Target, a helix-turn-helix domain protein from Eubacteriales (possibly one domain of it): MIEKIDFSKIENSHIKPLDFEVIKKAAKGDSESIRLVIDHYNPYLKELATKMLFDEFGQQYRYMDETVRCQLENKLIKSVLKFKIQI

Starting antibody Fv: VH: EVQLLESGGGLVQPGGSLRLSCAASGFTYGPPYMAWVRQAPGKGLEWVSRIGPDGDPTHYADSVKGRFTISRDNSKNTLYLQMNSLRAEDTAVYYCAGLYLYLGFFSGTLYVRGFEHWGQGTLVTVSS VL: DIQMTQSPSSLSASVGDRVTITCRASQSISNYLAWYQQKPGKAPKLLIYKASNLETGVPSRFSGSGSGTEFSLTISGLQPDDFATYYCQQNDSSPFTFGQGTKVEIK

Computed backbone of the complex, before any changes:
């Protein structure tokens, strides 16, 4: 049986701030800064893309779905490019 | 460990001026947004002013607009509040405080958690 | 500006009690609400962010709830260290305004 991960709890508990200059440059499309944002979140994206599966003998293993991770990465890039920094 | 230390408080006459400083150290994620928050004796917290990480934008409470100027010097990791035309109602402990931006990945928004770092405060007394 | 109204202004409670403080916003702030604890002579300390998330190192007896315009802070099993003044603050839009405070006293 596959357990579902509660994305709202993971987002709230594991997010750390990024350097403001990195966020500002990434929002303007700077490719190096976008990579830094992606790298900052990659462990989090991998966890979101990981499922707990069971074999026919009931042994539990972790499976990281790279297609899902790439889809999440693309969503992150889209979100970064829409940032408006106005606090 | 982040540390904020205010200085420059004291006794000043109505109409006078005073400059507060806040020395900062230990920031891990680059310079944060910085703010001044004050508390009159026996009263609650009142936001005074805020400044962005690179010195812009600046924002002021209506009660101090035109009289107070917030600034920062990131080469010295120092926040300032220039207070002019002081009034008795400006009497308070003045705190410097910092906050960071967070990315809400699934919400697609930038947000703040609140003021995560505070100094010990410096007392400003405006009295004849 | 968004006005934040806390109730009660003060309360008296005993060690072990469950206390609840409420905070009302003059317009919707979604869940962008913080709670602070302040002890006499000390700076405020962030307890809860985004209405219900505990800051690192905050005891689990603290909990927050609410969204929109109505929020609450609950302390389950009050301890001597919890006698302080509590403030809510909205951080949905500038200026990030505070409630007037709630003093929790030993009685």
């Amino acid at each position: 049986m596959i357990e579902k991960i509660d994305f709202s709890k993971i987002e709230n508990s594991h997010i750390k701030p990024l350097d403001f200059e990195v966020i500002k440059k990434a929002a303007k499309g700077d490719s190096e800064s976008i990579r830094l944002v992606i790298d900052h979140y990659n462990p989090y994206l991998k966890e979101l893309a990981t499922k707990m599966l069971f074999d026919e003998f009931g042994q539990q293993y972790r499976y990281m779905d790279e297609t899902v991770r790439c889809q999440l990465e693309n969503k992150l890039i889209k979100s970064v490019l829409k940032f408006k920094i106005q606090i | 460990e982040v540390q904020l230390l205010e200085s420059g408080g004291g006794l000043v006459q109505p109409g006078g001026s005073l400059r507060l400083s806040c020395a900062a150290s230990g920031f891990t994620y680059g310079p944060p947004y910085m703010a001044w928050v004050r508390q009159a004796p026996g009263k609650g917290l009142e936001w005074v002013s805020r400044i962005g990480p690179d010195g812009d934008p600046t924002h002021y409470a209506d009660s101090v607009k035109g009289r107070f100027t917030i600034s920062r010097d990131n080469s010295k990791n120092t926040l300032y509040l220039q207070m002019n035309s002081l009034r008795a109602e400006d009497t308070a402990v003045y705190y410097c405080a910092g906050l960071y931006l967070y990315l809400g990945f699934f919400s697609g928004t930038l947000y703040v958690r609140g003021f995560e770092h505070w100094g010990q405060g410096t007392l400003v007394t405006v009295s004849s | 500006d968004i006005q934040m109204t806390q109730s009660p202004s003060s309360l008296s409670a005993s060690v072990g009690d469950r206390v609840t403080i409420t905070c009302r916003a003059s317009q919707s702030i979604s869940n962008y609400l913080a709670w602070y604890q302040q002890k006499p002579g000390k700076a405020p300390k962030l307890l809860i962010y985004k209405a219900s998330n505990l800051e690192t190192g905050v005891p689990s007896r603290f909990s927050g709830s609410g969204s929109g315009t109505e929020f609450s802070l609950t302390i389950s099993g009050l301890q001597p260290d919890d006698f302080a003044t509590y403030y809510c603050q909205q951080n949905d839009s500038s200026p990030f305004t505070f409630g007037q405070g709630t003093k929790v006293e030993i009685k």

The site spans helical target residues, including Phe7, Phe20, Lys24, Tyr41 and Leu76, and loops at Glu11–Asp19 and Phe83–Ile87. Numbering is sequential along each chain, and residues without a chain label are the target's. All structures and binding changes here are computed, not observed. The first working design is the starting Fv, which has no reliable pose.

## Candidate 1

Heavy-chain p.Gly108Ile alters CDR-H3, whose contacts are unknown. It is expected to hurt. The pose remains uncertain, leaving no structural explanation.

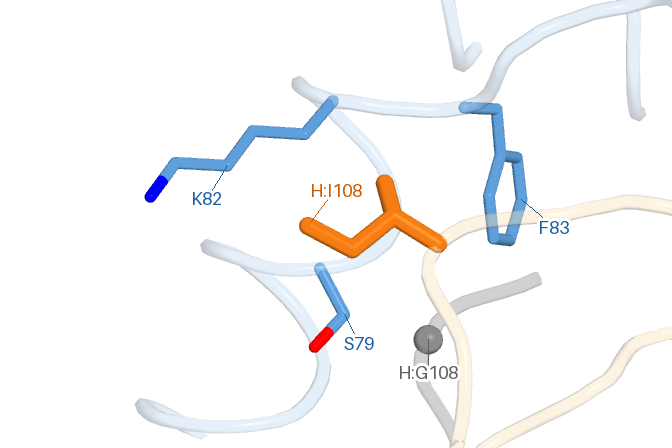
Heavy-chain p.Gly108Ile with Ser79, Lys82 and Phe83 (old side chain gray, new orange, target blue). Each close-up shows one of several predicted models, with close polar atoms joined by dashes; the text goes by what most predictions agree on, which may be fewer bonds.

## Candidate 2

Heavy-chain p.Leu101Val + light-chain p.Asn53Gln changes CDR-H3 and CDR-L2 residues with no established partners. This is a poorer predicted binder, still without a pose to explain why.

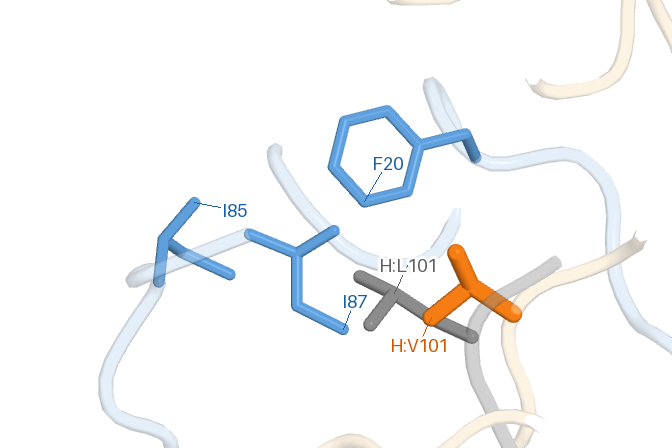
Heavy-chain p.Leu101Val with Phe20, Ile85 and Ile87.

## Candidate 3

Heavy-chain p.Tyr29Arg + light-chain p.Asn53Arg adds positive charge to CDR-H1 and CDR-L2, where contacts are also undefined. The pair is expected to hurt, and no dependable pose emerges.

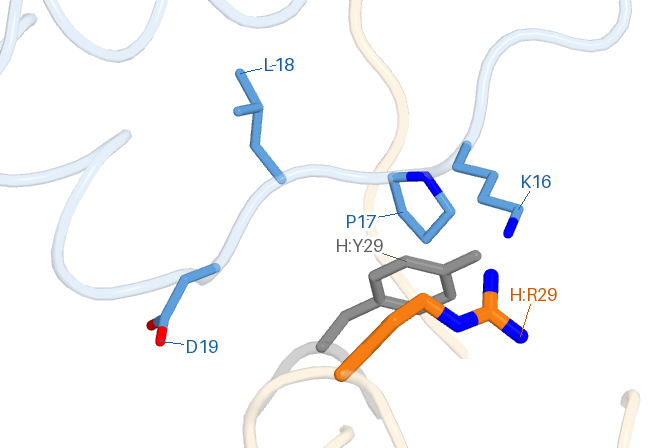
Heavy-chain p.Tyr29Arg with Lys16, Pro17, Leu18 and Asp19.

## Candidate 4

Heavy-chain p.Gly52Ser + p.Pro57Thr + p.Phe106Pro replaces two CDR-H2 residues and one in CDR-H3, none with known contacts. A far better predicted binder results and becomes the working design.

Heavy-chain Pro106 rests against Phe7 and Lys75, its backbone hydrogen-bonding to Ser79; the other two make no persistent contact. Proline may preshape the loop, but no substitution is isolated.

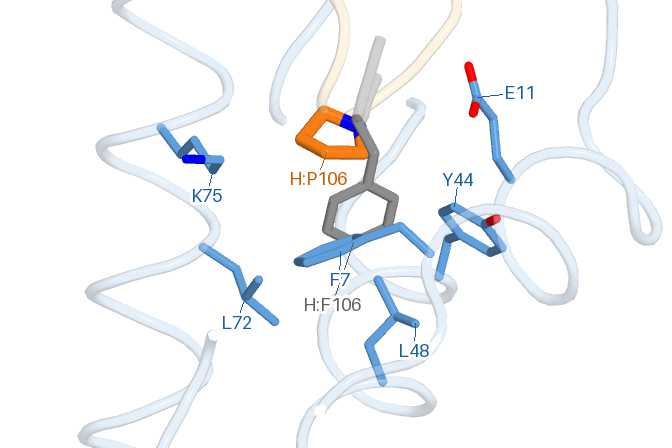
Heavy-chain p.Phe106Pro with Phe7, Leu72 and Lys75.

## Candidate 5

In heavy-chain p.Phe105Gly + p.Pro106Phe + p.Arg113Tyr, the outgoing phenylalanine touches Phe7, Leu45, Leu48, Leu72, Lys75 and Leu76. The proline meets Phe7, Lys75 and Ser79, and the arginine hydrogen-bonds to Ile15's backbone.

The set is expected to hurt badly. The pose is lost, plausibly because a hydrophobic anchor and a loop constraint go together.

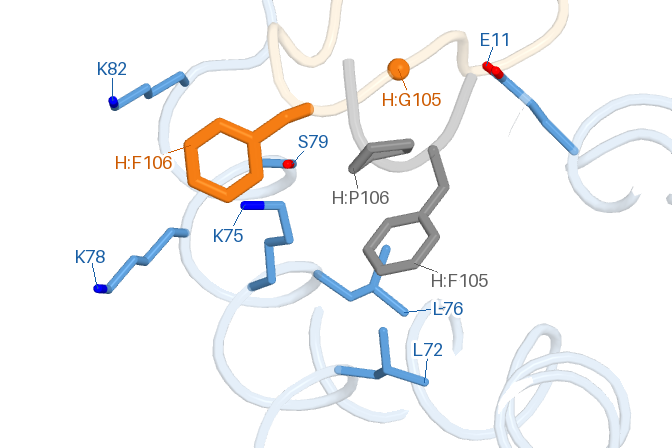
Heavy-chain p.Phe105Gly + p.Pro106Phe, overlaid on the working design's pose, with Leu72, Lys75 and Leu76.

## Candidate 6

Heavy-chain p.Tyr100Ile + p.Pro106Met replaces a ring lying against Pro17 and the proline beside Phe7 and Lys75. The candidate is a much poorer predicted binder, with no settled pose. Losing proline is again a possible cause, as is losing tyrosine.

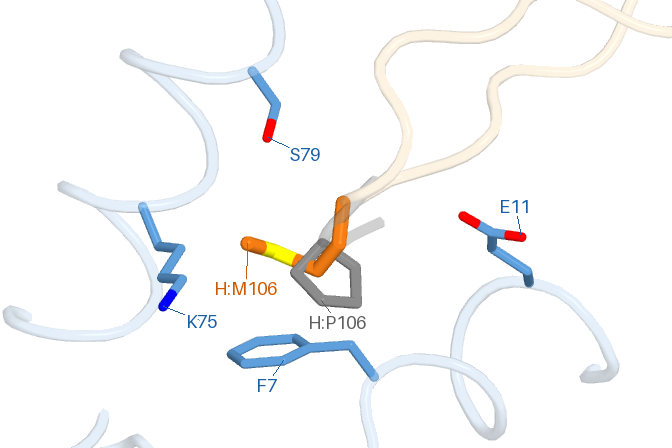
Heavy-chain p.Pro106Met with Phe7, Lys75 and Ser79.

## Candidate 7

Heavy-chain p.Gly108Met adds a side chain where glycine only grazes Ser79 and Phe83. It is expected to help and joins the working design.

Methionine reaches Lys75 and Leu76, probably covering exposed nonpolar surface, though hydrogen bonds elsewhere also shift. Isoleucine was tried here in a different, unposed background, so the two are hard to compare.

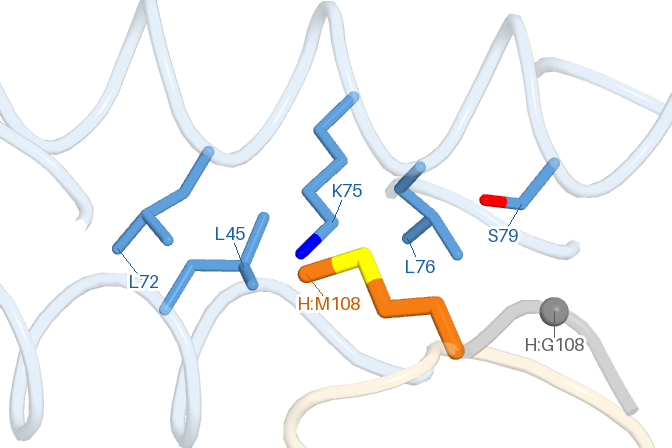
Heavy-chain p.Gly108Met with Lys75, Leu76 and Ser79.

## Candidate 8

Heavy-chain p.Asp54Ala + p.Tyr111Trp replaces an aspartate that touches Phe20 and forms a salt bridge with Lys24, despite sitting near negatively charged Glu21. The tyrosine only brushes Asn12.

The prediction is a far poorer binder without a reliable pose. The missing salt bridge is a likely cause, though tryptophan's bulk could contribute.

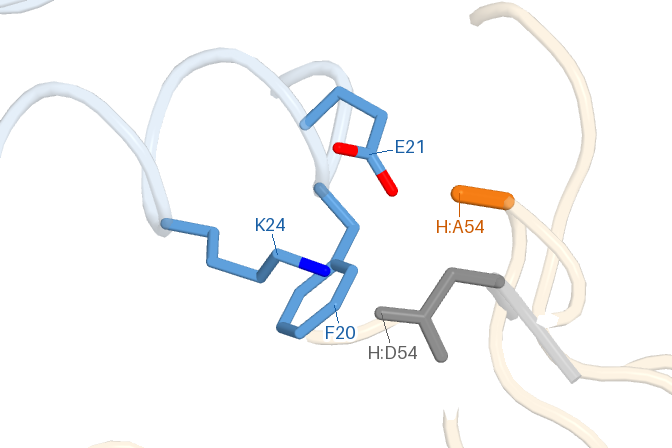
Heavy-chain p.Asp54Ala with Phe20, Glu21 and Lys24.

## Candidate 9

Heavy-chain p.Tyr100Ile + p.Leu101Val changes the tyrosine on Pro17 and the leucine against Ile23 and Ile87. This is expected to hurt greatly, and the pose becomes uncertain. Shorter, beta-branched side chains may fail to reach those partners.

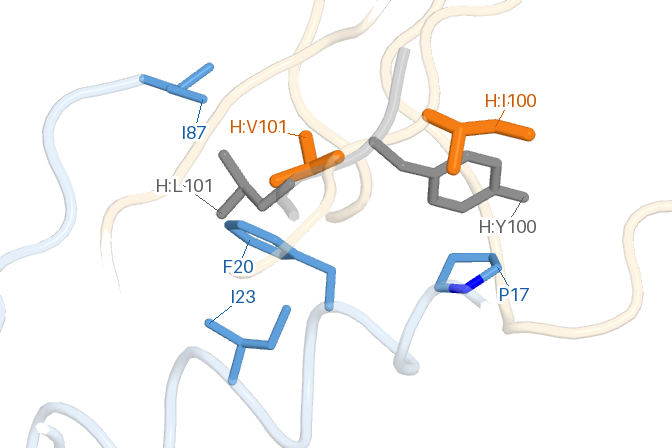
Heavy-chain p.Tyr100Ile + p.Leu101Val with Pro17, Ile23 and Ile87.

## Candidate 10

Heavy-chain p.Asp54Tyr + p.Phe105Ile replaces Lys24's salt-bridge partner and a ring now contacting Phe7, Ile15 and Leu48. It makes a much poorer predicted binder, with no trustworthy pose. Losing either the charge or the ring could be responsible.

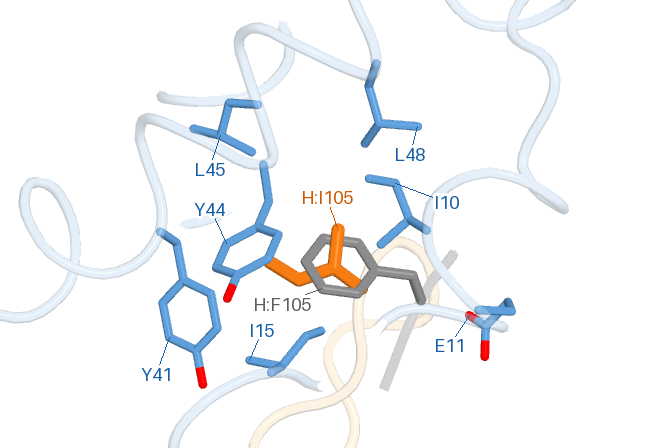
Heavy-chain p.Phe105Ile with Ile15, Tyr44 and Leu48.

## Candidate 11

Heavy-chain p.Met108Ser + p.Leu110Phe alters the methionine on Lys75 and Leu76 and the leucine on Phe83. The pair is expected to hurt severely.

Serine hydrogen-bonds to Ser79, and phenylalanine spreads over Ile23 and Phe83–Ile85. These gains apparently cannot offset losses that include the methionine's packing and heavy-chain Arg50's bond to Ile87's backbone.

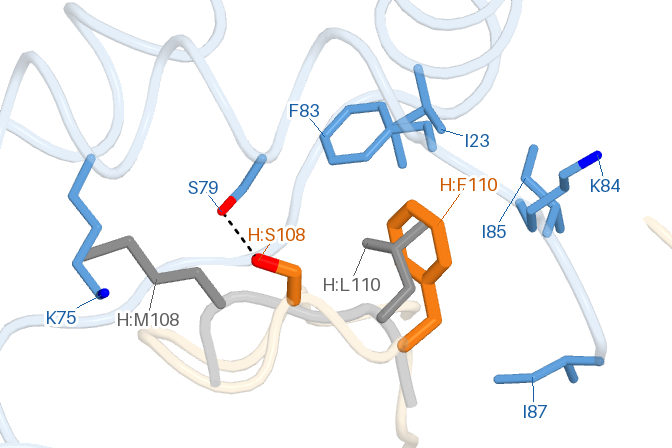
Heavy-chain p.Met108Ser + p.Leu110Phe with Lys75, Ser79 and Phe83.

## Candidate 12

Heavy-chain p.Asp54Met changes only the aspartate near Phe20, Glu21 and Lys24. A far poorer predicted binder follows, lacking a defined pose. Together with the alanine and tyrosine variants, this suggests that pairing with Lys24 outweighs any repulsion from Glu21.

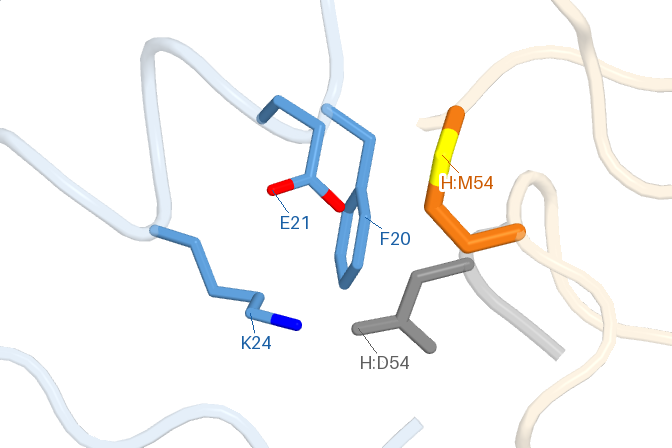
Heavy-chain p.Asp54Met with Phe20, Glu21 and Lys24.

## Candidate 13

Heavy-chain p.Tyr29Leu + light-chain p.Lys50Gly replaces a tyrosine against Lys16 and Pro17 and a lysine with no lasting contact. The change is expected to hurt a great deal.

Leucine trades Lys16 for Leu18 and Asp19, while light-chain Tyr49 and Asn53 lose contacts with Asn12. A weakened hold on this target loop may be the reason.

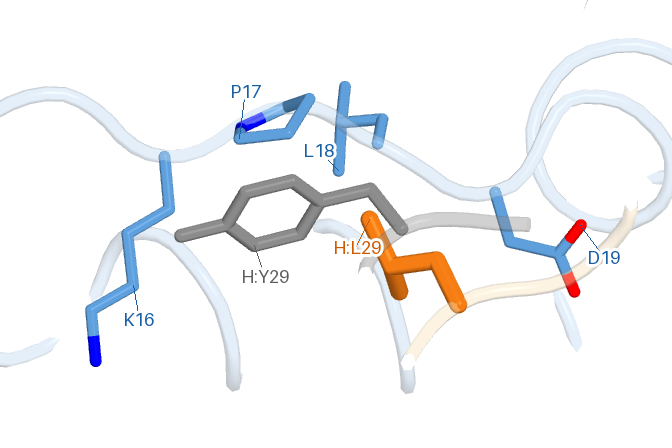
Heavy-chain p.Tyr29Leu with Lys16, Pro17, Leu18 and Asp19.

## Candidate 14

Heavy-chain p.Tyr33Gln + p.Leu101Gln + p.Leu110Thr replaces residues touching, respectively, Phe20 and Ile87, Ile23 and Ile87, and Phe83. This is a poorer predicted binder.

Heavy-chain Gln33 has no steady partner. The other two touch Ile23 and hydrogen-bond to the target backbone at Leu18, Lys84 and Gln86, which seems insufficient payment for the hydrophobic packing lost.

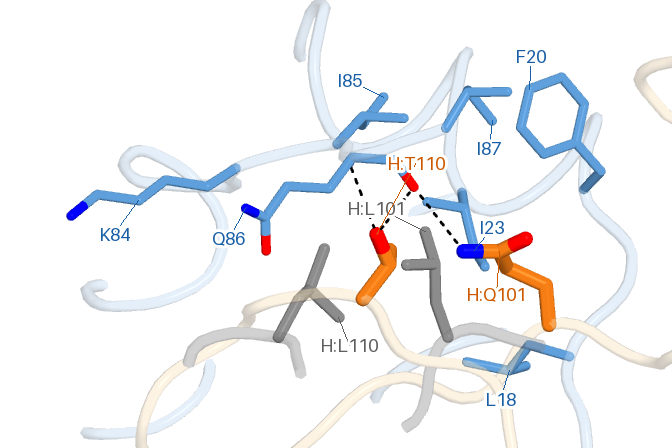
Heavy-chain p.Leu101Gln + p.Leu110Thr with Leu18, Ile23, Lys84 and Gln86.

## Candidate 15

Heavy-chain p.Thr58Ile + p.Val112Leu changes a threonine with no steady contact and a valine against Ile87. The pair is expected to help and is carried forward.

Isoleucine stays off the target and leucine keeps Ile87. The benefit may be indirect: in CDR-H2, heavy-chain Asp56 gains a salt bridge with Lys24, and heavy-chain Thr57 meets Gln86 and Ile87.

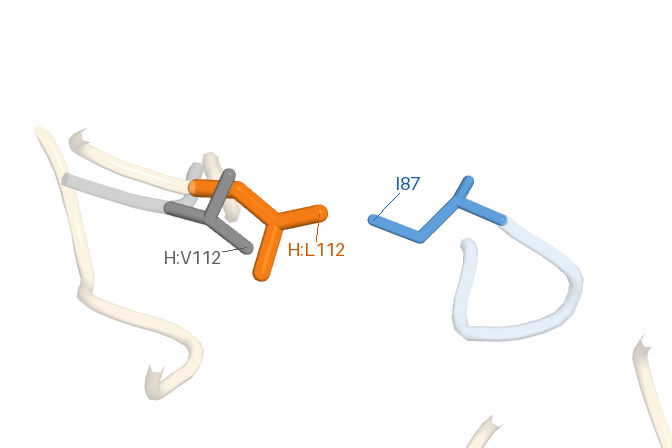
Heavy-chain p.Val112Leu with Ile87.

## Candidate 16

Heavy-chain p.Leu103Ile + p.Met108Trp replaces the leucine on Tyr41, Leu76 and Phe83 and the methionine on Lys75 and Leu76. This better predicted binder becomes the working design.

Isoleucine keeps its partners and adds a backbone hydrogen bond to Tyr41. Tryptophan extends the packing to Phe7, Leu72 and Ser79. Broader coverage of the helices plausibly helps, though neither substitution is tested alone.

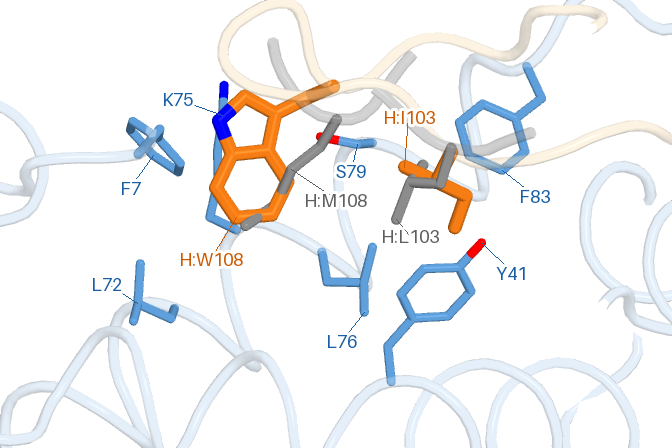
Heavy-chain p.Leu103Ile + p.Met108Trp with Phe7, Tyr41, Leu72 and Leu76.

## Candidate 17

Heavy-chain p.Tyr33Arg + p.Thr57Asn alters the tyrosine on Phe20 and Ile87 and the threonine on Gln86 and Ile87. It is expected to hurt substantially.

Arginine retains only Ile87, asparagine just skims Gln86, and heavy-chain Asp56 loses its salt bridge. Like glutamine earlier, arginine seems a poor substitute for a ring against Phe20.

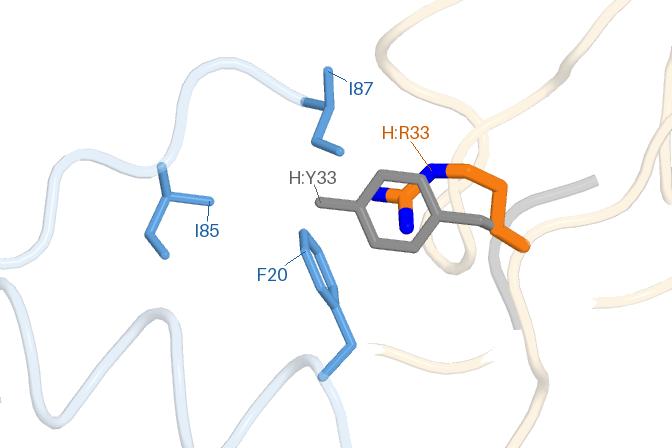
Heavy-chain p.Tyr33Arg with Phe20, Ile85 and Ile87.

## Candidate 18

Heavy-chain p.Thr109Asp replaces a residue at the fringe of Phe83. It is expected to make little difference, and the working design stands. Aspartate finds no steady partner, and contacts gained and lost elsewhere may cancel.

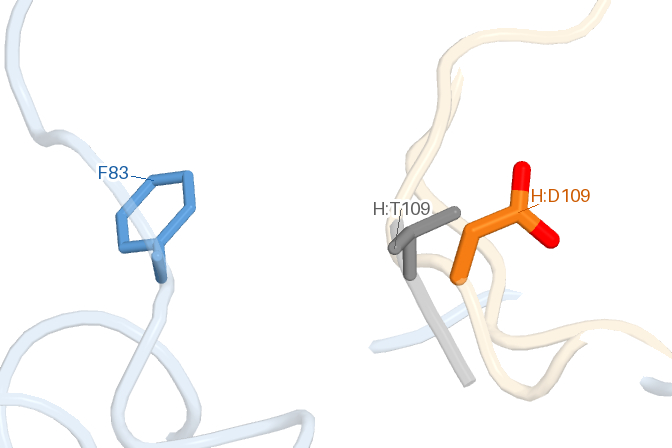
Heavy-chain p.Thr109Asp with Phe83.

## Final design

Candidate 16 is the best overall, a far better predicted binder than the start, with a confidently modelled interface. It carries heavy-chain p.Gly52Ser + p.Pro57Thr + p.Thr58Ile + p.Leu103Ile + p.Phe106Pro + p.Gly108Trp + p.Val112Leu.

Final sequence: VH: EVQLLESGGGLVQPGGSLRLSCAASGFTYGPPYMAWVRQAPGKGLEWVSRISPDGDTIHYADSVKGRFTISRDNSKNTLYLQMNSLRAEDTAVYYCAGLYLYIGFPSWTLYLRGFEHWGQGTLVTVSS VL: DIQMTQSPSSLSASVGDRVTITCRASQSISNYLAWYQQKPGKAPKLLIYKASNLETGVPSRFSGSGSGTEFSLTISGLQPDDFATYYCQQNDSSPFTFGQGTKVEIK

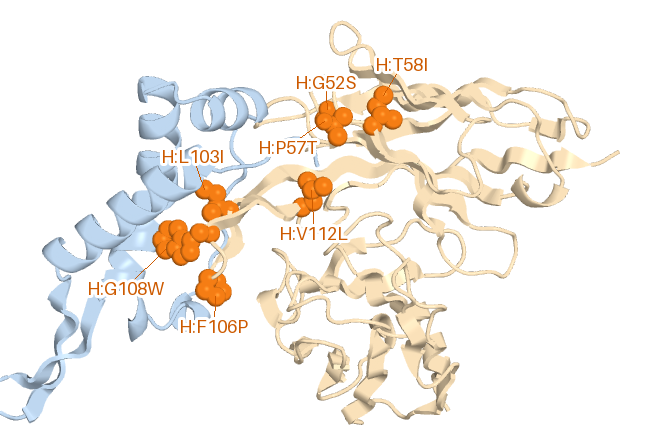
The final complex, target pale blue and binder pale orange, with side chains that differ from the start as orange spheres.

## What the target favors

The predictions favor a hydrophobic CDR-H3 against Phe7, Tyr41, Tyr44, Leu72 and Leu76. That means heavy-chain Ile103, Phe105, Pro106 and a large nonpolar residue at 108, with tryptophan in the best design. Heavy-chain Leu101 and Leu110 cover Ile23, Phe83, Ile85 and Ile87.

They also favor rings at heavy-chain 29 and 100 against Pro17 and at heavy-chain 33 against Phe20, and aspartates at heavy-chain 54 and 56 facing Lys24. Light-chain Tyr49 and Asn53 hydrogen-bond to the backbone of Ser13 and Asn12.

The changes to avoid are removing the charge at heavy-chain 54, replacing heavy-chain Pro106, shrinking the hydrophobic anchors and trading their packing for hydrogen bonds. Only the first of these is tested in isolation.